Biochemist: The target is a DUF3127 domain-containing protein from Bacteroidota, possibly just one domain of it: MALEIEGILQQVLPEVNGTSKTGNPWVKQDFVIETTEDQYPKKVNFSLWGDKVADFKQYTTGDKIKVSFNLESREYNGRWYTEARAWKVELVDNNGFVGGAGNQSSDIPSIPASPLLPSDNGTDDLPF

The starting binder is an antibody Fv: VH: QVQLVQSGAEVKKPGSSVKVSCKASGGSITSKIMHWVRQAPGQGLEYLGYIYLYIDATNYNEKFKGRVTITADKSTSTAYMELSSLRSEDTAVYYCARDGDSDSLDRLAYWGQGTMVTVSS VL: DVVMTQSPLSLPVTLGQPASISCRSSQSLVDDYGKQLLYWFQQRPGQSPRRLIYKASNRSSGVPDRFSGSGSGTDFTLKISRVEAEDVGVYYCMQSLQQPYTFGQGTKLEIK

Where do they meet?

Structural biologist: Mainly along the target's strands, at Asn17 to Val27 and around Arg74 and Arg85, and at a helix carrying Asp51. Binder residues take H: or L: for the heavy or light chain, target residues have no prefix, and numbering is sequential along each chain. All structures and binding outcomes here are computational estimates, not measurements.

Biochemist: What does L:Tyr101Gln do?

Structural biologist: This CDR-L3 tyrosine lies against Asn24 and hydrogen-bonds to it. Glutamine is predicted to weaken binding greatly. No reliable pose emerges, but the ring probably supplies a shape that a flexible amide cannot.

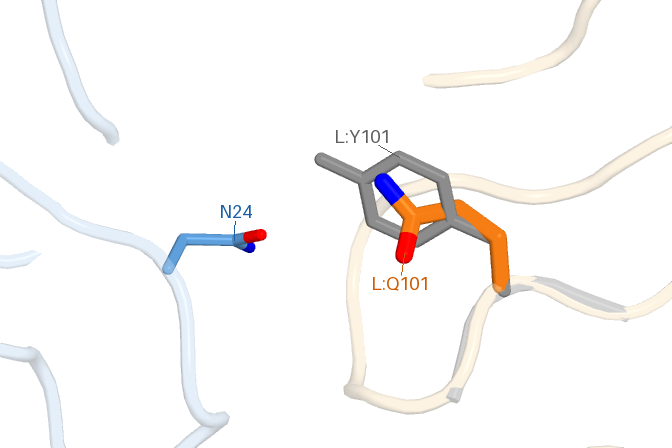
L:Tyr101Gln overlaid on the earlier pose near Asn24, with the old side chain gray, the new one orange and target residues blue. Here and below, any dashes link polar atoms that lie close in one sampled model; a bond that most other predictions lack is treated as absent in the text.

Biochemist: And H:Ile33Met + L:Asp31Asn?

Structural biologist: The CDR-H1 isoleucine touches Pro25, while the CDR-L1 aspartate has no steady partner. The design comes out about level with the start, which remains the running best. Methionine keeps the Pro25 contact and asparagine gains none, so both seem tolerated, although the pose shifts and L:Asp32 loses Arg74.

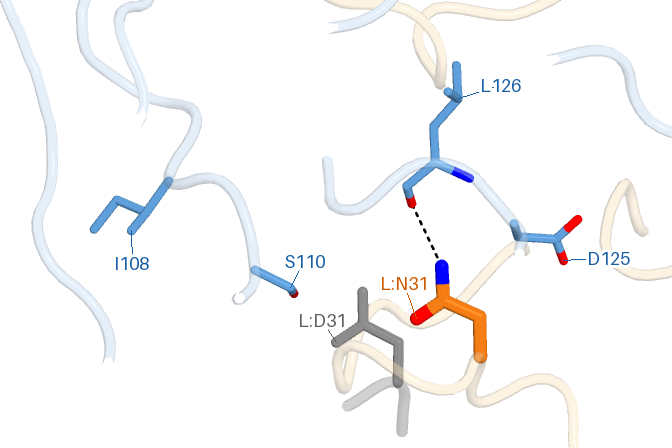
L:Asp31Asn with target Ile108, Ser110, Asp125 and Leu126.

Biochemist: What about H:Ile55Met?

Structural biologist: This CDR-H2 isoleucine rests on Asn17 and Val27. Methionine makes a far poorer predicted binder. There is no dependable pose to inspect, but a compact, branched side chain may fit this strand surface better than a long, flexible one.

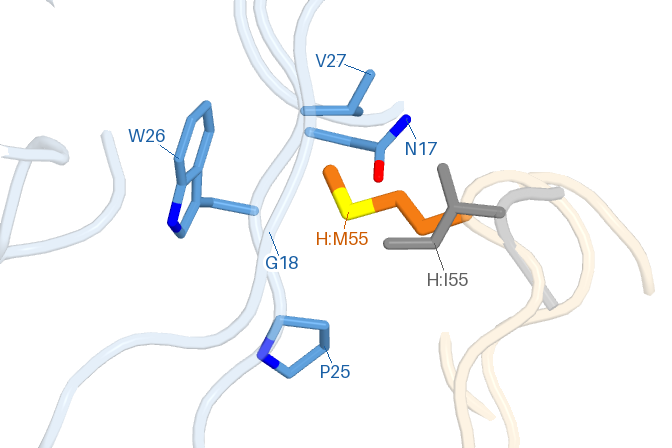
H:Ile55Met overlaid on the earlier pose near Asn17 and Val27.

Biochemist: How does L:Tyr33Asp fare?

Structural biologist: The CDR-L1 tyrosine lies against Arg74 and Arg85, hydrogen-bonding to the latter. Aspartate is predicted to strengthen binding, giving a new running best. It forms salt bridges with both arginines. These presumably outweigh repulsion from nearby Glu72 and the losses in the shifted pose, where L:Asp32 leaves Arg74 and L:Gln99 no longer bonds to Asn24.

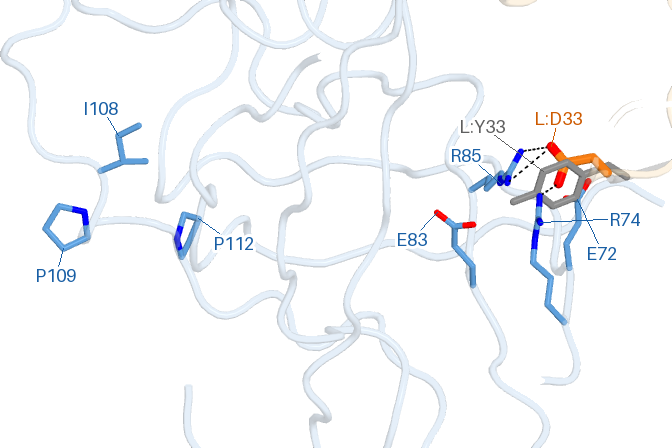
L:Tyr33Asp with target Glu72, Arg74, Glu83 and Arg85.

Biochemist: On that background, what does L:Gln99Asn do?

Structural biologist: This CDR-L3 glutamine touches Gly23 and shares a backbone hydrogen bond with Thr22. Asparagine comes out behind in the prediction. The pose shifts, yet it keeps those contacts and adds hydrogen bonds to Asn24 and the backbone of Thr22 and Gly23. The contacts don't explain the decline.

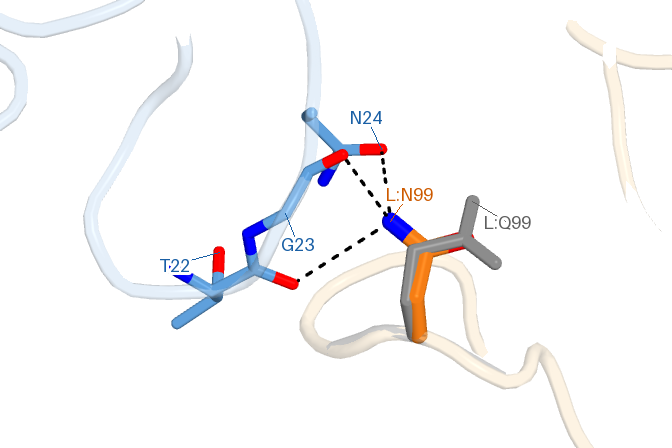
L:Gln99Asn near Thr22, Gly23 and Asn24, with the old binder overlaid on the new pose.

Biochemist: What about H:Ala57Ser + L:Asp33Trp?

Structural biologist: The CDR-H2 alanine only grazes Pro25, while the aspartate holds the two arginines. This pair comes out ahead in the prediction, and both substitutions carry forward. Serine brushes Thr19 and Pro25. Tryptophan spreads over Glu72, Ser73, Arg74, Glu83, Arg85 and Phe128. Elsewhere, L:Asp32 regains its Arg74 salt bridge and H:Tyr54 loses contact with Val53. Broad coverage without repulsion from Glu72 is a plausible reason, but neither substitution can take sole credit.

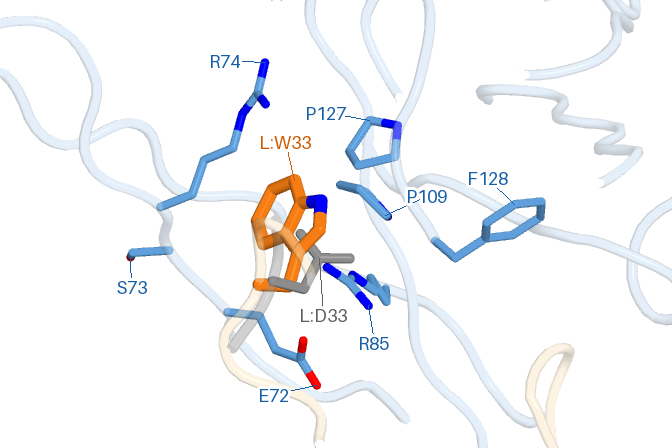
L:Asp33Trp near Glu72, Ser73, Arg74 and Arg85, with the old binder overlaid on the new pose.

Biochemist: And H:Ser31Thr + L:Lys35Tyr?

Structural biologist: The CDR-H1 serine touches Asp51, and the CDR-L1 lysine forms a salt bridge with Glu72. Together the substitutions are predicted to weaken binding sharply, and the pose becomes uncertain. Losing the charge pair could be responsible, as could crowding at Asp51.

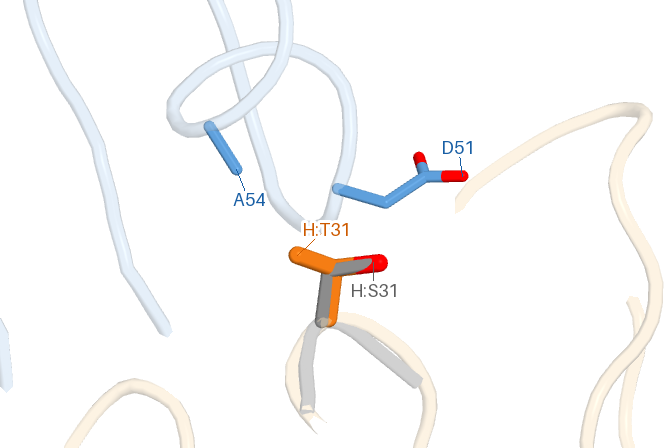
H:Ser31Thr overlaid on the earlier pose near Asp51 and Ala54.

Biochemist: What happens with H:Lys32Arg + H:Asp103Tyr?

Structural biologist: The CDR-H1 lysine pairs with Asp51, while the CDR-H3 aspartate makes no consistent contact. The design is a poorer predicted binder. Yet arginine forms salt bridges with Asp51 and Asp55, and tyrosine hydrogen-bonds to Glu72 and lies against Arg85 and Trp87. Those added contacts leave the result unexplained.

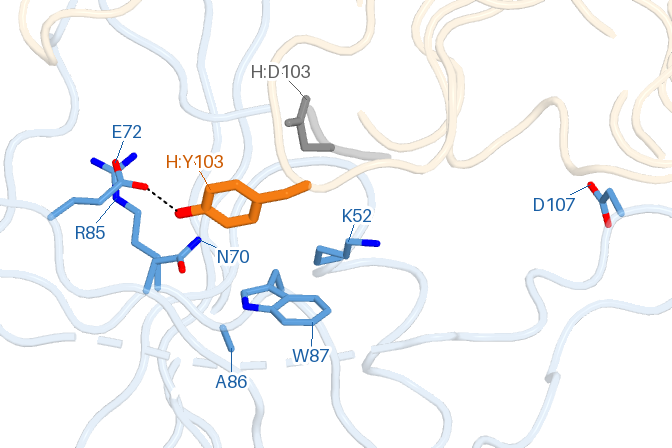
H:Asp103Tyr with target Glu72, Arg85 and Trp87.

Biochemist: How about H:Asn59Arg?

Structural biologist: This CDR-H2 asparagine scarcely reaches Gly23. Arginine gives a better predicted binder and joins the running best. It settles against Gly23, while H:Tyr54 recovers Val53 and H:Tyr50 loses its hydrogen bond to the Gly23 backbone. No salt bridge appears, so reach may matter more than charge.

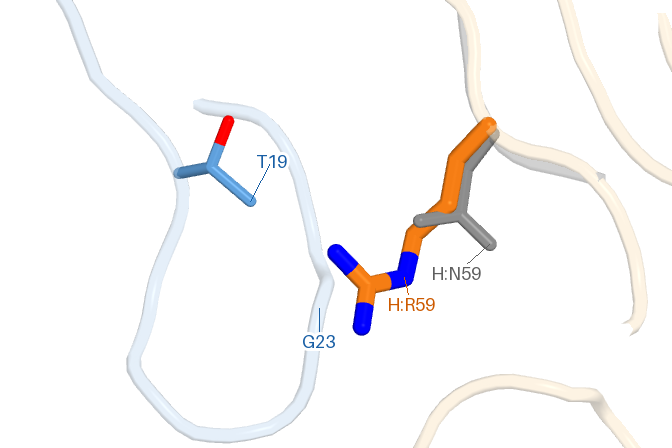
H:Asn59Arg with target Thr19 and Gly23.

Biochemist: What does H:Ile55Trp do?

Structural biologist: The isoleucine still sits on Asn17 and Val27. Tryptophan comes out far behind in the prediction. It touches the same residues, and H:Tyr50 regains its Gly23 bond, but the pose shifts. The bulky ring probably cannot fit without displacing the binder.

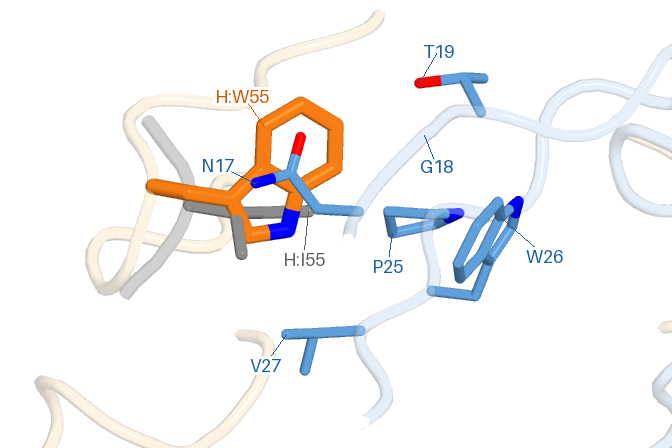
H:Ile55Trp near Asn17 and Val27, with the old binder overlaid on the new pose.

Biochemist: And L:Asp32Asn?

Structural biologist: In the running best, this CDR-L1 aspartate only skims Ser73 and Arg74. The substitution is predicted to weaken binding. Asparagine still grazes Arg74, and new contacts form elsewhere with Pro127 and Phe128. Since the two side chains are similar in size, the negative charge may help near Arg74 even without close contact.

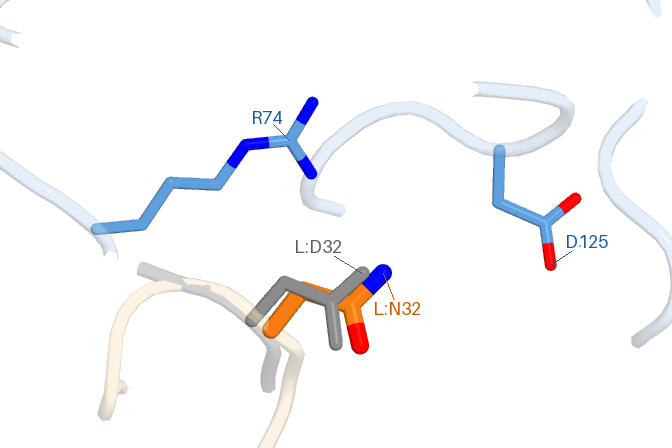
L:Asp32Asn with target Arg74 and Asp125.

Biochemist: What about L:Gln98Ser?

Structural biologist: This CDR-L3 glutamine rests against Thr22. Predicted binding is essentially unchanged, so glutamine stays. Serine only brushes Thr22 and Asn24, while the shifted pose brings L:Asp32 against Arg74. The longer side chain appears dispensable.

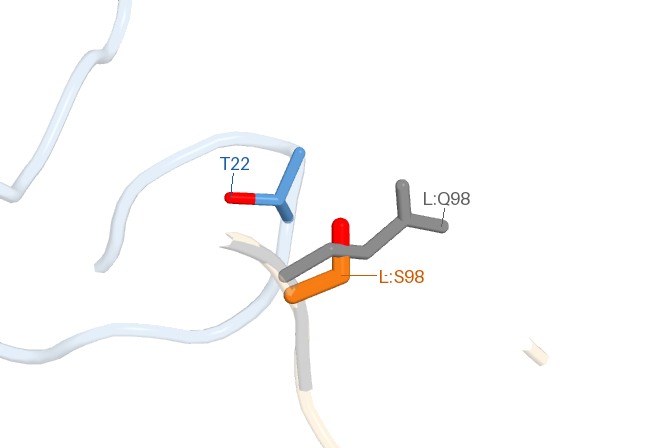
L:Gln98Ser with target Thr22.

Biochemist: How does L:Trp33Phe fare?

Structural biologist: The tryptophan now covers Glu72, Ser73, Arg74 and Glu83. Phenylalanine makes a poorer predicted binder. It contacts just Arg74 and Pro127, suggesting that tryptophan's broader ring offers something a smaller aromatic cannot.

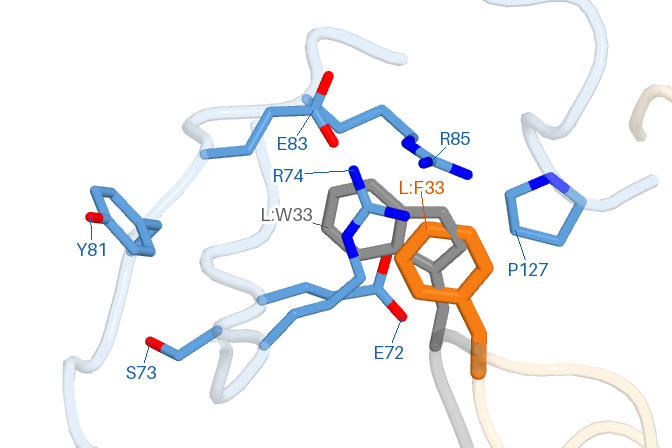
L:Trp33Phe with target Glu72, Ser73, Arg74, Glu83 and Pro127.

Biochemist: And H:Lys32Gly + L:Asp32Arg?

Structural biologist: The lysine has its salt bridge to Asp51, and the aspartate lies at the edge of Ser73 and Arg74. This design falls far behind in the prediction. Glycine makes no lasting contact, and arginine puts a positive charge beside Arg74. Lost attraction and added repulsion may both contribute.

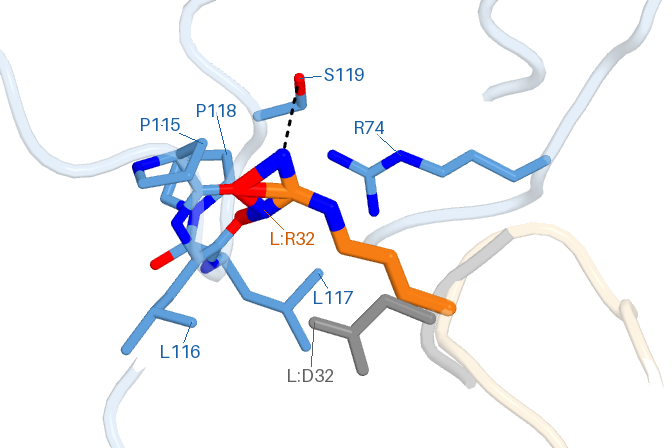
L:Asp32Arg near Arg74 and Pro115 to Ser119, with the old binder overlaid on the new pose.

Biochemist: What happens with H:Tyr50Trp + H:Ile55Gln?

Structural biologist: Both sit in CDR-H2, the tyrosine on Pro25 and the isoleucine on Asn17 and Val27. The pair is predicted to weaken binding greatly. Tryptophan keeps Pro25 and hydrogen-bonds to the Gly23 backbone. Glutamine keeps Asn17 and bonds to the backbone of Gly18 and Trp26, but loses Val27. Losing isoleucine's fit would agree with the other substitutions there, though tryptophan may share the blame.

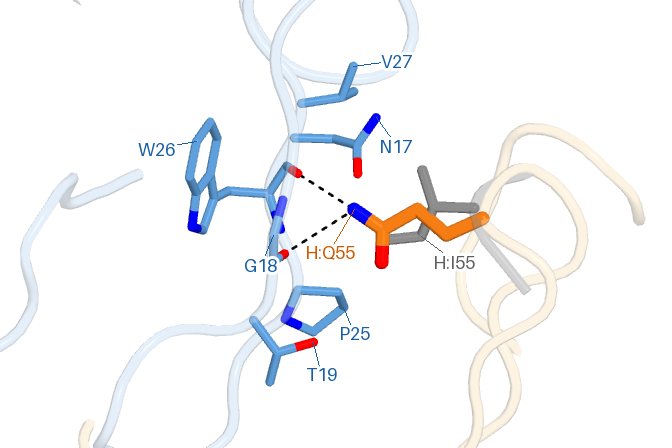
H:Ile55Gln near Asn17, Gly18, Trp26 and Val27, with the old binder overlaid on the new pose.

Biochemist: What about L:Ser96Gly?

Structural biologist: This CDR-L3 serine hydrogen-bonds to Asn24 through its backbone. The prediction is about even, and serine stays. Glycine hardly meets Asn24, but L:Gln98 gains a hydrogen bond to the Thr22 backbone, which may compensate.

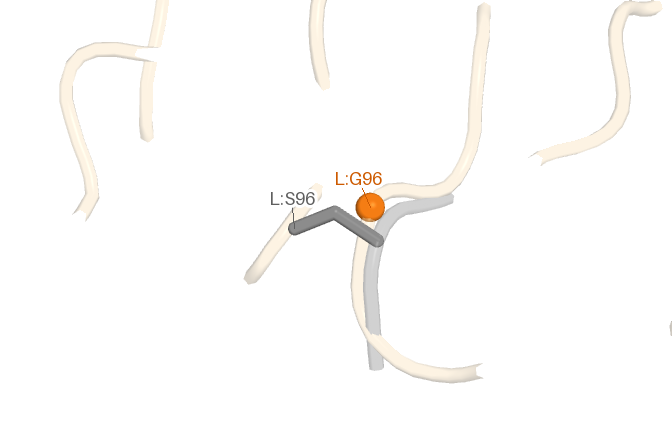
L:Ser96Gly, with no target residue close enough to be drawn.

Biochemist: Which design is best overall?

Structural biologist: The one carrying H:Ala57Ser + H:Asn59Arg + L:Tyr33Trp. It is a far better predicted binder than the start, with a confidently modelled interface: VH: QVQLVQSGAEVKKPGSSVKVSCKASGGSITSKIMHWVRQAPGQGLEYLGYIYLYIDSTRYNEKFKGRVTITADKSTSTAYMELSSLRSEDTAVYYCARDGDSDSLDRLAYWGQGTMVTVSS VL: DVVMTQSPLSLPVTLGQPASISCRSSQSLVDDWGKQLLYWFQQRPGQSPRRLIYKASNRSSGVPDRFSGSGSGTDFTLKISRVEAEDVGVYYCMQSLQQPYTFGQGTKLEIK

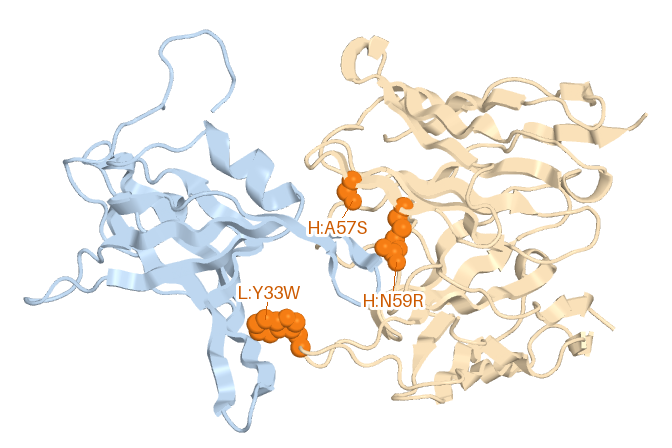
The final complex, with the target pale blue, the binder pale orange and side chains that differ from the start as orange spheres.

Biochemist: So what does this target want from a binder?

Structural biologist: The predictions favor a close-fitting, largely hydrophobic surface over Pro25 and Val27, built from H:Ile33, H:Tyr50, H:Tyr52 and H:Ile55, with H:Tyr54 reaching Glu15 and the helix. H:55 prefers compact, branched isoleucine. Along Thr22 to Asn24, they favor CDR-L3 backbone hydrogen bonds, tyrosine at L:101, glutamine at L:99 and a long arginine at H:59.

On the patch around Glu72 and Arg74, they favor a broad tryptophan at L:33 with an acidic L:Asp32 beside it. H:Lys32 and L:Lys35 complement Asp51 and Glu72 and look worth keeping, though that evidence comes only from paired substitutions. H:33, L:31, L:96 and L:98 tolerate the changes tried.

The predictions argue against longer or bulkier side chains at H:55, removing the ring at L:101, shrinking it at L:33 and, probably, placing positive charge beside Arg74. Extra hydrogen bonds or salt bridges alone do not ensure a better predicted binder.